# Substitutions in a minibinder against a Cellulomonadaceae anti-anti-sigma factor

The target is an anti-anti-sigma factor from Cellulomonadaceae.

Target sequence: MLIADDVGEPVQTIALHSLEAQTSCALLILEWSIESAMSDEDVASGIAYRPHEDGSLVTLWGEVDAALRTEASEAMTFLVGRHGPVVIDVERVSFIDSAGIAFVLQVYMIGREAGQPVTLRNPTREFEDMLAIIGMDGEIEITRGVTAA

Starting binder sequence: NKFSLFWDFQDRISRRLRKSGNGRGLRAISRVSLIAYWDFFKKGDIEEMREEFEKGLEKLLENGIISEEEVKEILKDFEEFIEDLEEEEEEEAQ

Here is the predicted structure of the unmutated complex.
Amino acid sequence: MLIADDVGEPVQTIALHSLEAQTSCALLILEWSIESAMSDEDVASGIAYRPHEDGSLVTLWGEVDAALRTEASEAMTFLVGRHGPVVIDVERVSFIDSAGIAFVLQVYMIGREAGQPVTLRNPTREFEDMLAIIGMDGEIEITRGVTAA
Amino acid sequence: NKFSLFWDFQDRISRRLRKSGNGRGLRAISRVSLIAYWDFFKKGDIEEMREEFEKGLEKLLENGIISEEEVKEILKDFEEFIEDLEEEEEEEAQ
Repeated sequence: MLIADDVGEPVQTIALHSLEAQTSCALLILEWSIESAMSDEDVASGIAYRPHEDGSLVTLWGEVDAALRTEASEAMTFLVGRHGPVVIDVERVSFIDSAGIAFVLQVYMIGREAGQPVTLRNPTREFEDMLAIIGMDGEIEITRGVTAA
Repeated sequence: NKFSLFWDFQDRISRRLRKSGNGRGLRAISRVSLIAYWDFFKKGDIEEMREEFEKGLEKLLENGIISEEEVKEILKDFEEFIEDLEEEEEEEAQ
């Protein structure tokens, strides 16, 4: 049985051949080299997903509003594909509108429907006030990292 | 899905108020729309949601937080959101 006899990376070789017709001038090569040295630039506002232990961590920061639709959709895509507990970290949120709150509620509801624990980590007072207005202040479990230290 | 429709609605009205420079209106409408939508999410009553939203808008208008033109445009966007919600609910019933 020859299942493990992979010839390496034929797909990558094919992709490189597809770029033969590139009008590669020094500018394109230089731009690619500059991008490969890309900075650790922090985005001023965002929504990001990452795996966390056996579950998910969704981090929101800065001004969370409808402008982050793409970031929210990408995070939701990853979230739906993974089981286990969900943590929503909002420590660095400076502003959040109804679109941002709706995203958090959507994450909570998806987790609840799937039987996944969902916790909200380090909400600001303003964030908690928004939750209280809609009656969610007792529905989503809140944790604070400072207390755990 | 229903959260996606609500997100689109929020995006539309937020862009209007941000473009006109009405930051006070933007913050206030966030609360009004969220209260109405969450009531609908809990109870499933579109007419009750409409009453809550319209009542909140009227309060904002009376207090000068939003203009009559803004109310008109926001209500137009809200009615489109309602139509989409009704379509979603009909599909779920099948």

All structures and binding outcomes here are computed predictions, not experimental measurements.

## Design 1: F3W, K42Q

F3W with K42Q gives a predicted gain over the starting binder, which the model cannot place reliably on the target. Trp3, in the binder's first helix, now rests against target Ala72, Met76, Phe103 and Gln106, while Gln42 in the second helix makes no lasting contact. A broad indole ring suits this mostly nonpolar patch and is the likelier cause, although the pair is not separated. This design becomes the parent sequence.

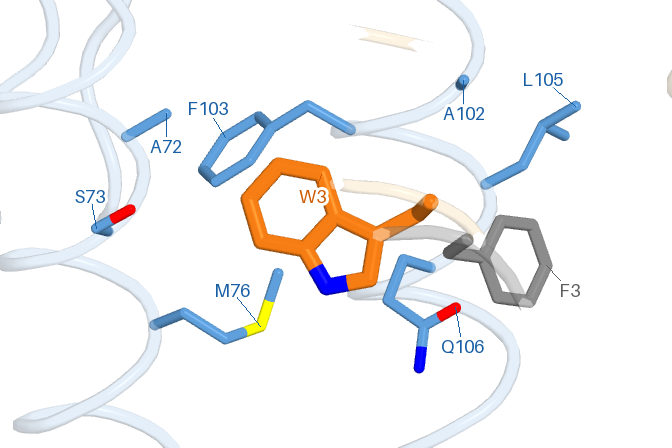
F3W near target Ala72, Met76, Phe103 and Gln106, with the old side chain gray, the new one orange and target residues blue. Only one of the repeated predictions is pictured each time, with dashes for its possible hydrogen bonds; the discussion ignores those that don't recur across predictions.

## Design 2: W7R, L34Y

The calculation strongly disfavors W7R with L34Y, and no reliable binding arrangement remains. In the parent sequence, binder Trp7 lies against target Asp65, Ala66, Leu68, Arg69, Ala72, Ala99, Gly100 and Phe103, and hydrogen-bonds to the Ala66 backbone. Arginine would put a positive charge beside target Arg69. On the binder's second helix, Leu34 meets target Ser98, Ile101 and Ile134, where tyrosine may be too bulky or polar. Either substitution could be responsible, and neither is kept.

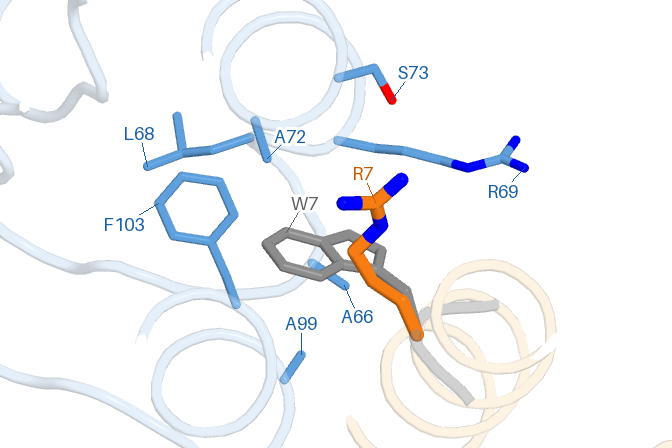
W7R laid onto the parent sequence's pose, near target Ala66, Leu68, Arg69 and Phe103.

## Design 3: W7L, D8S

W7L and D8S together produce a predicted loss and are dropped. Leucine is hydrophobic, but it is smaller than binder Trp7 and lacks a side-chain donor for the target's Ala66 backbone. Serine cannot form the salt bridge that binder Asp8 makes with target Arg69. The pose becomes uncertain, perhaps because neighboring attachments weaken at once.

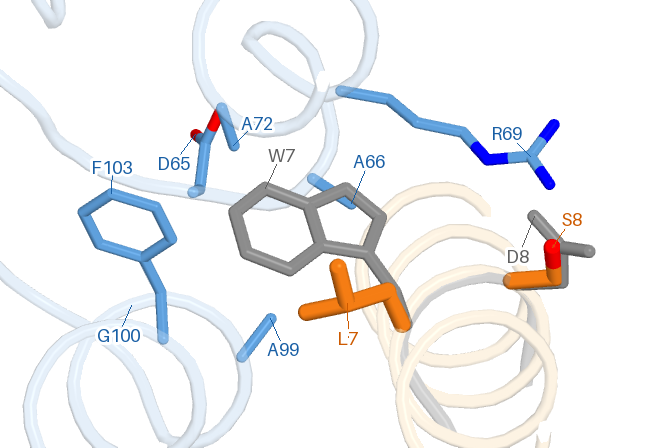
W7L and D8S overlaid on the earlier pose, beside target Ala66, Arg69 and Phe103.

## Design 4: R18F, R31A

A large predicted loss follows R18F with R31A, and the model no longer settles on a complex. Binder Arg18 only grazes target Asp65, while binder Arg31 leans on target Ile133, presumably through its aliphatic stem. Losing that stem, or positive charge near the aspartate, could matter, but such modest contacts do not readily explain so large a drop. Both arginines stay.

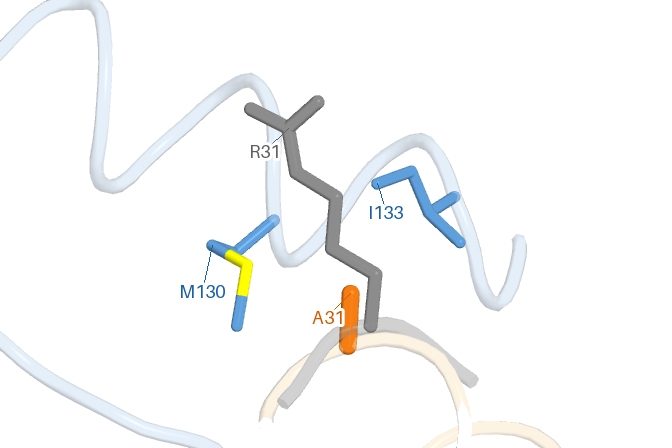
R31A superimposed on the earlier pose, with target Met130 and Ile133.

## Design 5: S33L, I35V, F41L

The calculation is essentially indifferent to S33L, I35V and F41L, all in the binder's second helix. Leu33 gives up the serine's hydrogen bond to target Ser98 and merely brushes that residue, which binder Leu34 also stops contacting. Val35 only skims target Ile133 and Ile134, whereas the isoleucine sat against Ile133. Leu41 loses the phenylalanine's contact with target Met109. These interactions therefore look dispensable, but nothing is gained and the parent sequence stands.

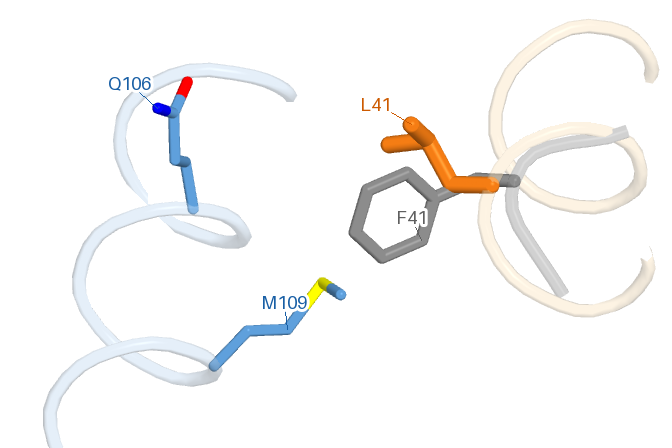
F41L beside target Gln106 and Met109.

## Design 6: W3T, W38Q

W3T plus W38Q is heavily disfavored by the calculation and is discarded. Threonine is too short to cover the patch around target Met76 and Phe103 as binder Trp3 does. Trp38, on the binder's second helix, contacts target Leu105, Met109, Ile134 and Met136, a greasy surface poorly matched to glutamine's amide. Removing both rings probably explains why no dependable pose is found, though their shares are unknown.

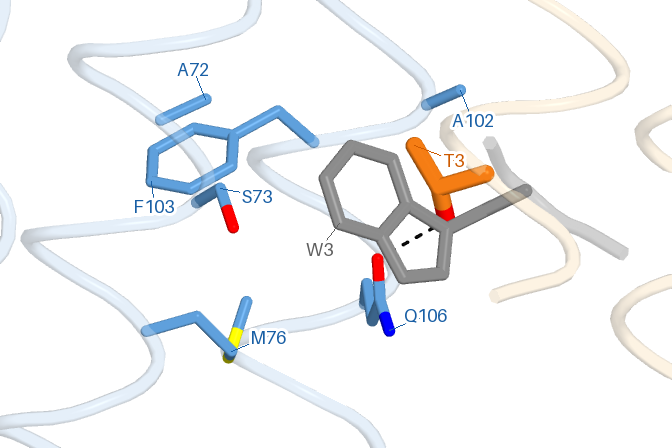
W3T with target Ala72, Met76, Phe103 and Gln106.

## Design 7: W7F, S33L

For W7F with S33L, the result is a predicted loss, with the binder's placement left uncertain. Leu33 cannot keep the serine's hydrogen bond to target Ser98, but it was tolerated in design 5, so suspicion falls on binder position 7. Phenylalanine is aromatic, yet it covers less surface than tryptophan and has no ring NH to offer the target's Ala66 backbone. The parent sequence is retained.

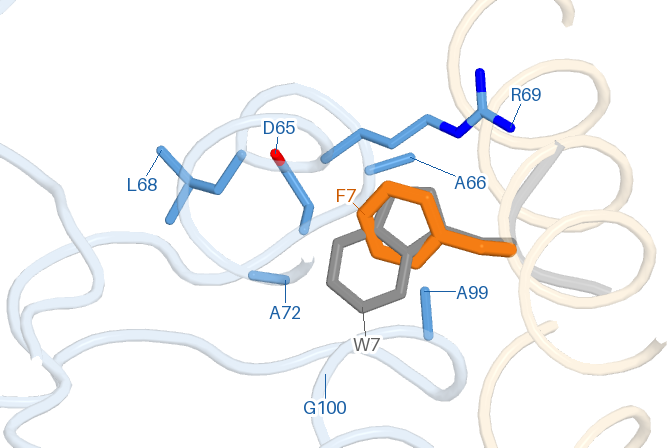
W7F laid onto the earlier pose, among target Asp65, Ala66, Leu68 and Arg69.

## Design 8: S33A, L34Q

Combining S33A and L34Q brings a steep predicted loss and no trustworthy pose. Alanine removes binder Ser33's hydrogen bond to target Ser98, which already appears expendable. The likelier problem is polar glutamine replacing binder Leu34 against target Ile101 and Ile134. Together with design 2, this suggests that the site prefers an aliphatic side chain. Neither substitution carries forward.

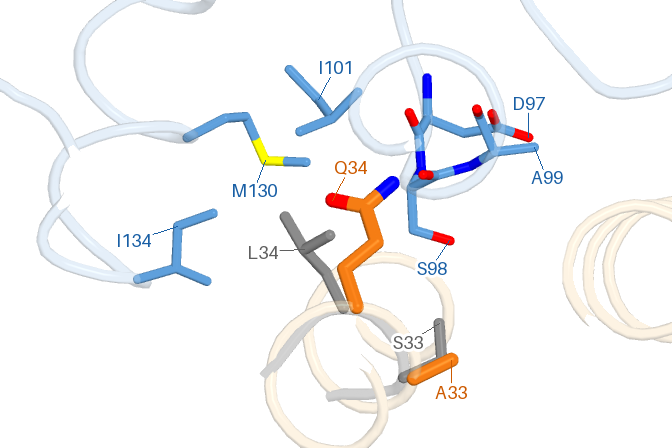
L34Q and S33A overlaid on the earlier pose, near target Ser98, Ile101 and Ile134.

## Design 9: I13V, V32A

I13V with V32A is favored by the calculation. These substitutions shorten side chains in the binder's first and second helices, and neither position holds a contact with the target before or after. They may adjust the binder's own packing, but the contacts do not explain the result. Both join the parent sequence.

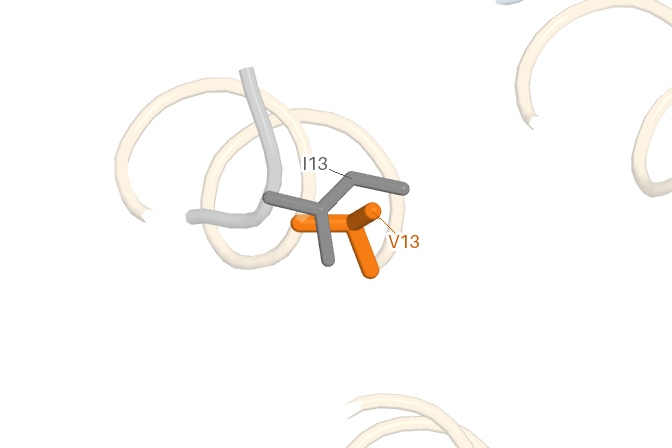
I13V, with no target residue close enough to draw.

## Design 10: W7L, W38M

W7L paired with W38M leads to a large predicted loss, and the complex is no longer well defined. Leucine again forfeits binder Trp7's hydrogen bond to the target's Ala66 backbone. Methionine at binder position 38 is flexible and offers no flat ring to target Leu105, Met109, Ile134 and Met136. Hydrophobicity alone seems insufficient at one or both positions, so the tryptophans remain.

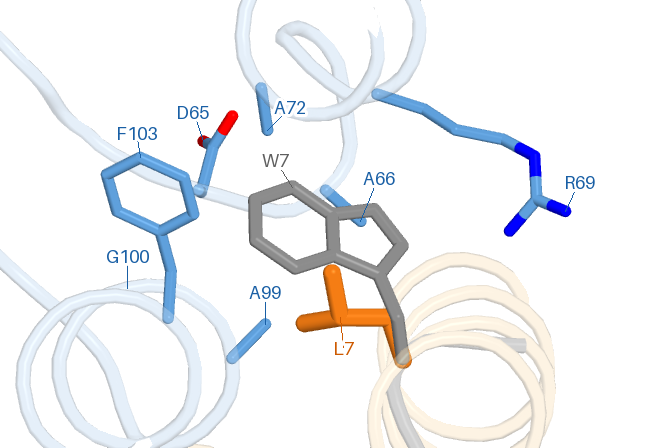
W7L superimposed on the earlier pose, with target Ala66, Arg69, Ala72 and Phe103.

## Design 11: L5I, K59E

With L5I and K59E there is a predicted gain. The first changes side-chain branching in the binder's first helix, and the second reverses a charge in its third. Neither the old nor the new residues engage the target consistently, so the contacts offer no explanation. This design is the new parent sequence.

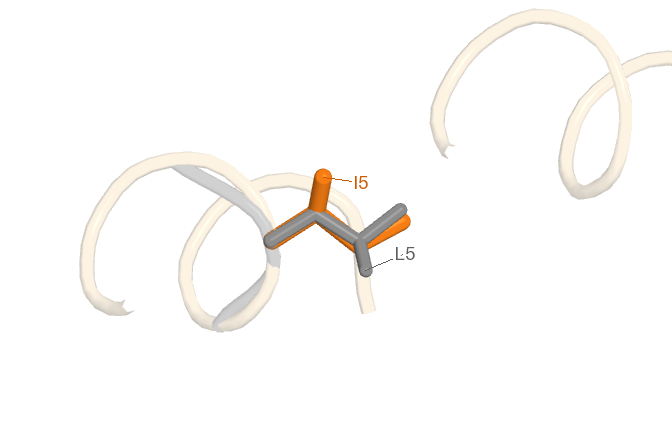
L5I, with no target residue near enough to show.

## Design 12: W7F, S30Y

W7F with S30Y is sharply disfavored by the calculation, which finds no convincing pose. Binder position 7 again loses its hydrogen bond to target Ala66. Ser30, in the binder's second helix, hydrogen-bonds with target Ser98 through interactions involving the backbone of each. That implies a close approach, which a tyrosine ring could obstruct, although its effect is not isolated. The parent sequence is unchanged.

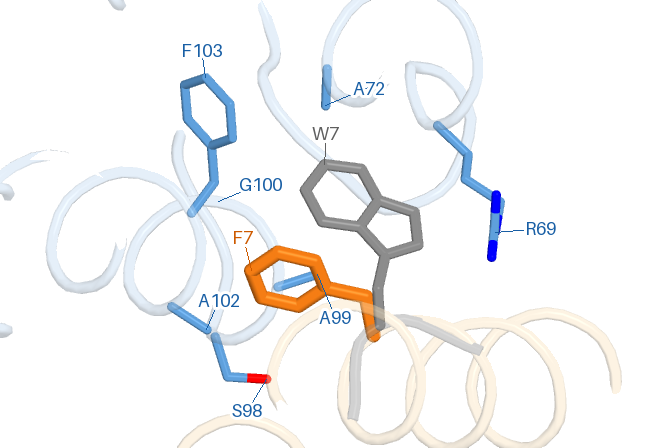
W7F laid onto the earlier pose, near target Arg69, Ala72, Ala99 and Phe103.

## Design 13: F6Q, I35V

F6Q and I35V result in a predicted loss. Binder Phe6 lies against target Ser98 and Ala102, and glutamine trades that packing for a hydrogen bond to Ser98. Binder Val35 keeps the contact with target Ile133. Elsewhere, binder Trp3 loses target Ala72, Met76 and Phe103 while picking up Ala102, and binder Leu34 gains target Met130.

Since I35V was tolerated in design 5, F6Q is the likelier cause, perhaps because the phenyl ring helps keep Trp3 seated. Both substitutions are dropped.

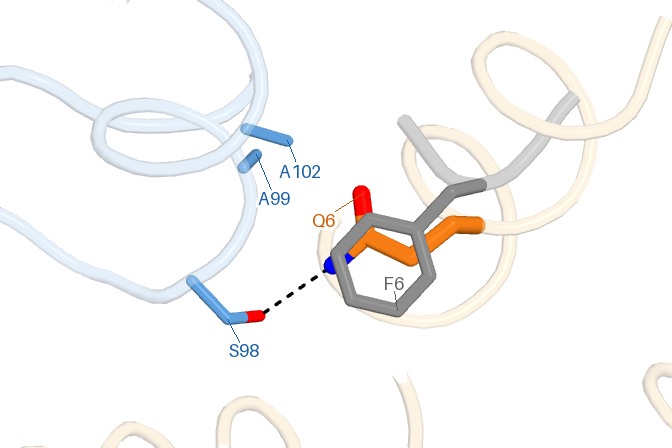
F6Q beside target Ser98, Ala99 and Ala102.

## Design 14: W7F, W38F

The calculation weighs heavily against W7F with W38F, leaving the binding arrangement unresolved. Both binder positions stay aromatic, but Phe7 cannot hydrogen-bond to the target's Ala66 backbone, and Phe38 offers less surface to the patch around target Leu105 and Met136. Ring size or hydrogen bonding thus seems to matter beyond aromaticity. The parent sequence keeps both tryptophans.

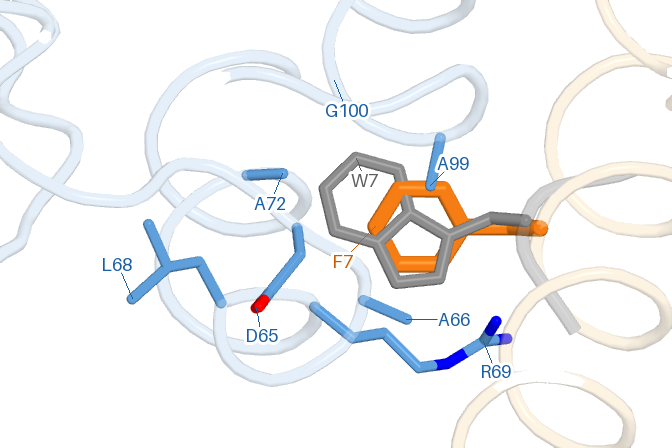
W7F with target Asp65, Ala66, Leu68 and Arg69.

## Design 15: Q10H, G23E, E91L

Q10H, G23E and E91L together yield a large predicted gain. In the binder's first helix, Gln10 hydrogen-bonds to target Ser98 and touches Ala99, whereas His10 sits against target Asp97. An imidazole is a plausible partner for an aspartate, though only packing is seen. Binder positions 23 and 91 have no persistent target contact before or after, but glutamate in place of glycine could steady the second helix. No substitution can be credited alone, and all three are kept.

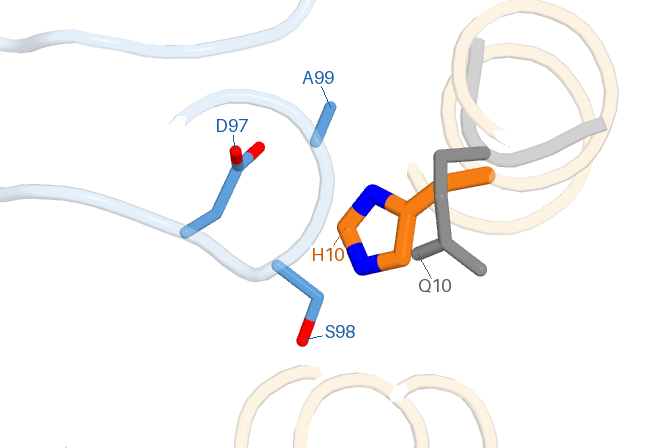
Q10H beside target Asp97, Ser98 and Ala99.

## What this target wants from a binder

Design 15 is the best overall, strongly favored over the start and with a confidently predicted interface. It carries F3W, L5I, Q10H, I13V, G23E, V32A, K42Q, K59E and E91L.

Final binder sequence: NKWSIFWDFHDRVSRRLRKSGNERGLRAISRASLIAYWDFFQKGDIEEMREEFEKGLEELLENGIISEEEVKEILKDFEEFIEDLEEEEELEAQ

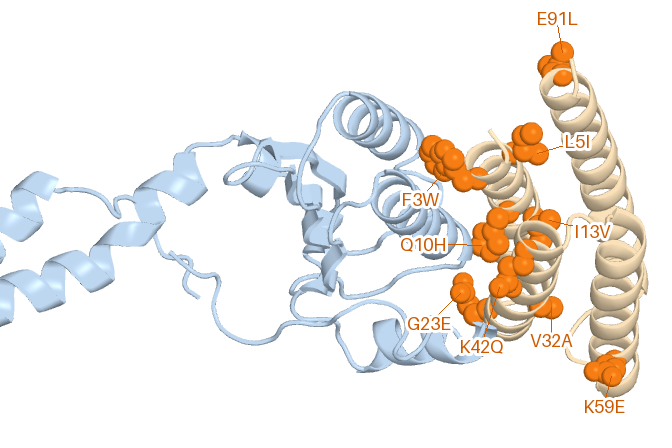
The final complex, with the target pale blue, the binder pale orange and side chains that differ from the start as orange spheres.

The predictions favor large aromatic side chains on the binder's first two helices. Trp3 covers target Met76 and Phe103, Phe6 meets target Ala102, and Trp38 lies on target Leu105, Ile134 and Met136. Trp7 combines broad packing with a hydrogen bond to the target's Ala66 backbone, and every design replacing it is disfavored, though always alongside another substitution.

Around these rings, the modelled interface favors aliphatic Leu34 against target Ile101 and Ile134, a small Ser30 at target Ser98, and Arg31 along target Ile133. Binder Asp8 and Arg18 form salt bridges with target Arg69 and Asp65, respectively, and binder His10 sits by target Asp97. Binder positions 33, 35 and 41 appear more forgiving.

The calculations argue against shrinking the tryptophans, putting polar groups at binder positions 6 or 34, adding bulk at 30, or removing the charges at 8 and 18, bearing in mind that all these changes are tested in combination.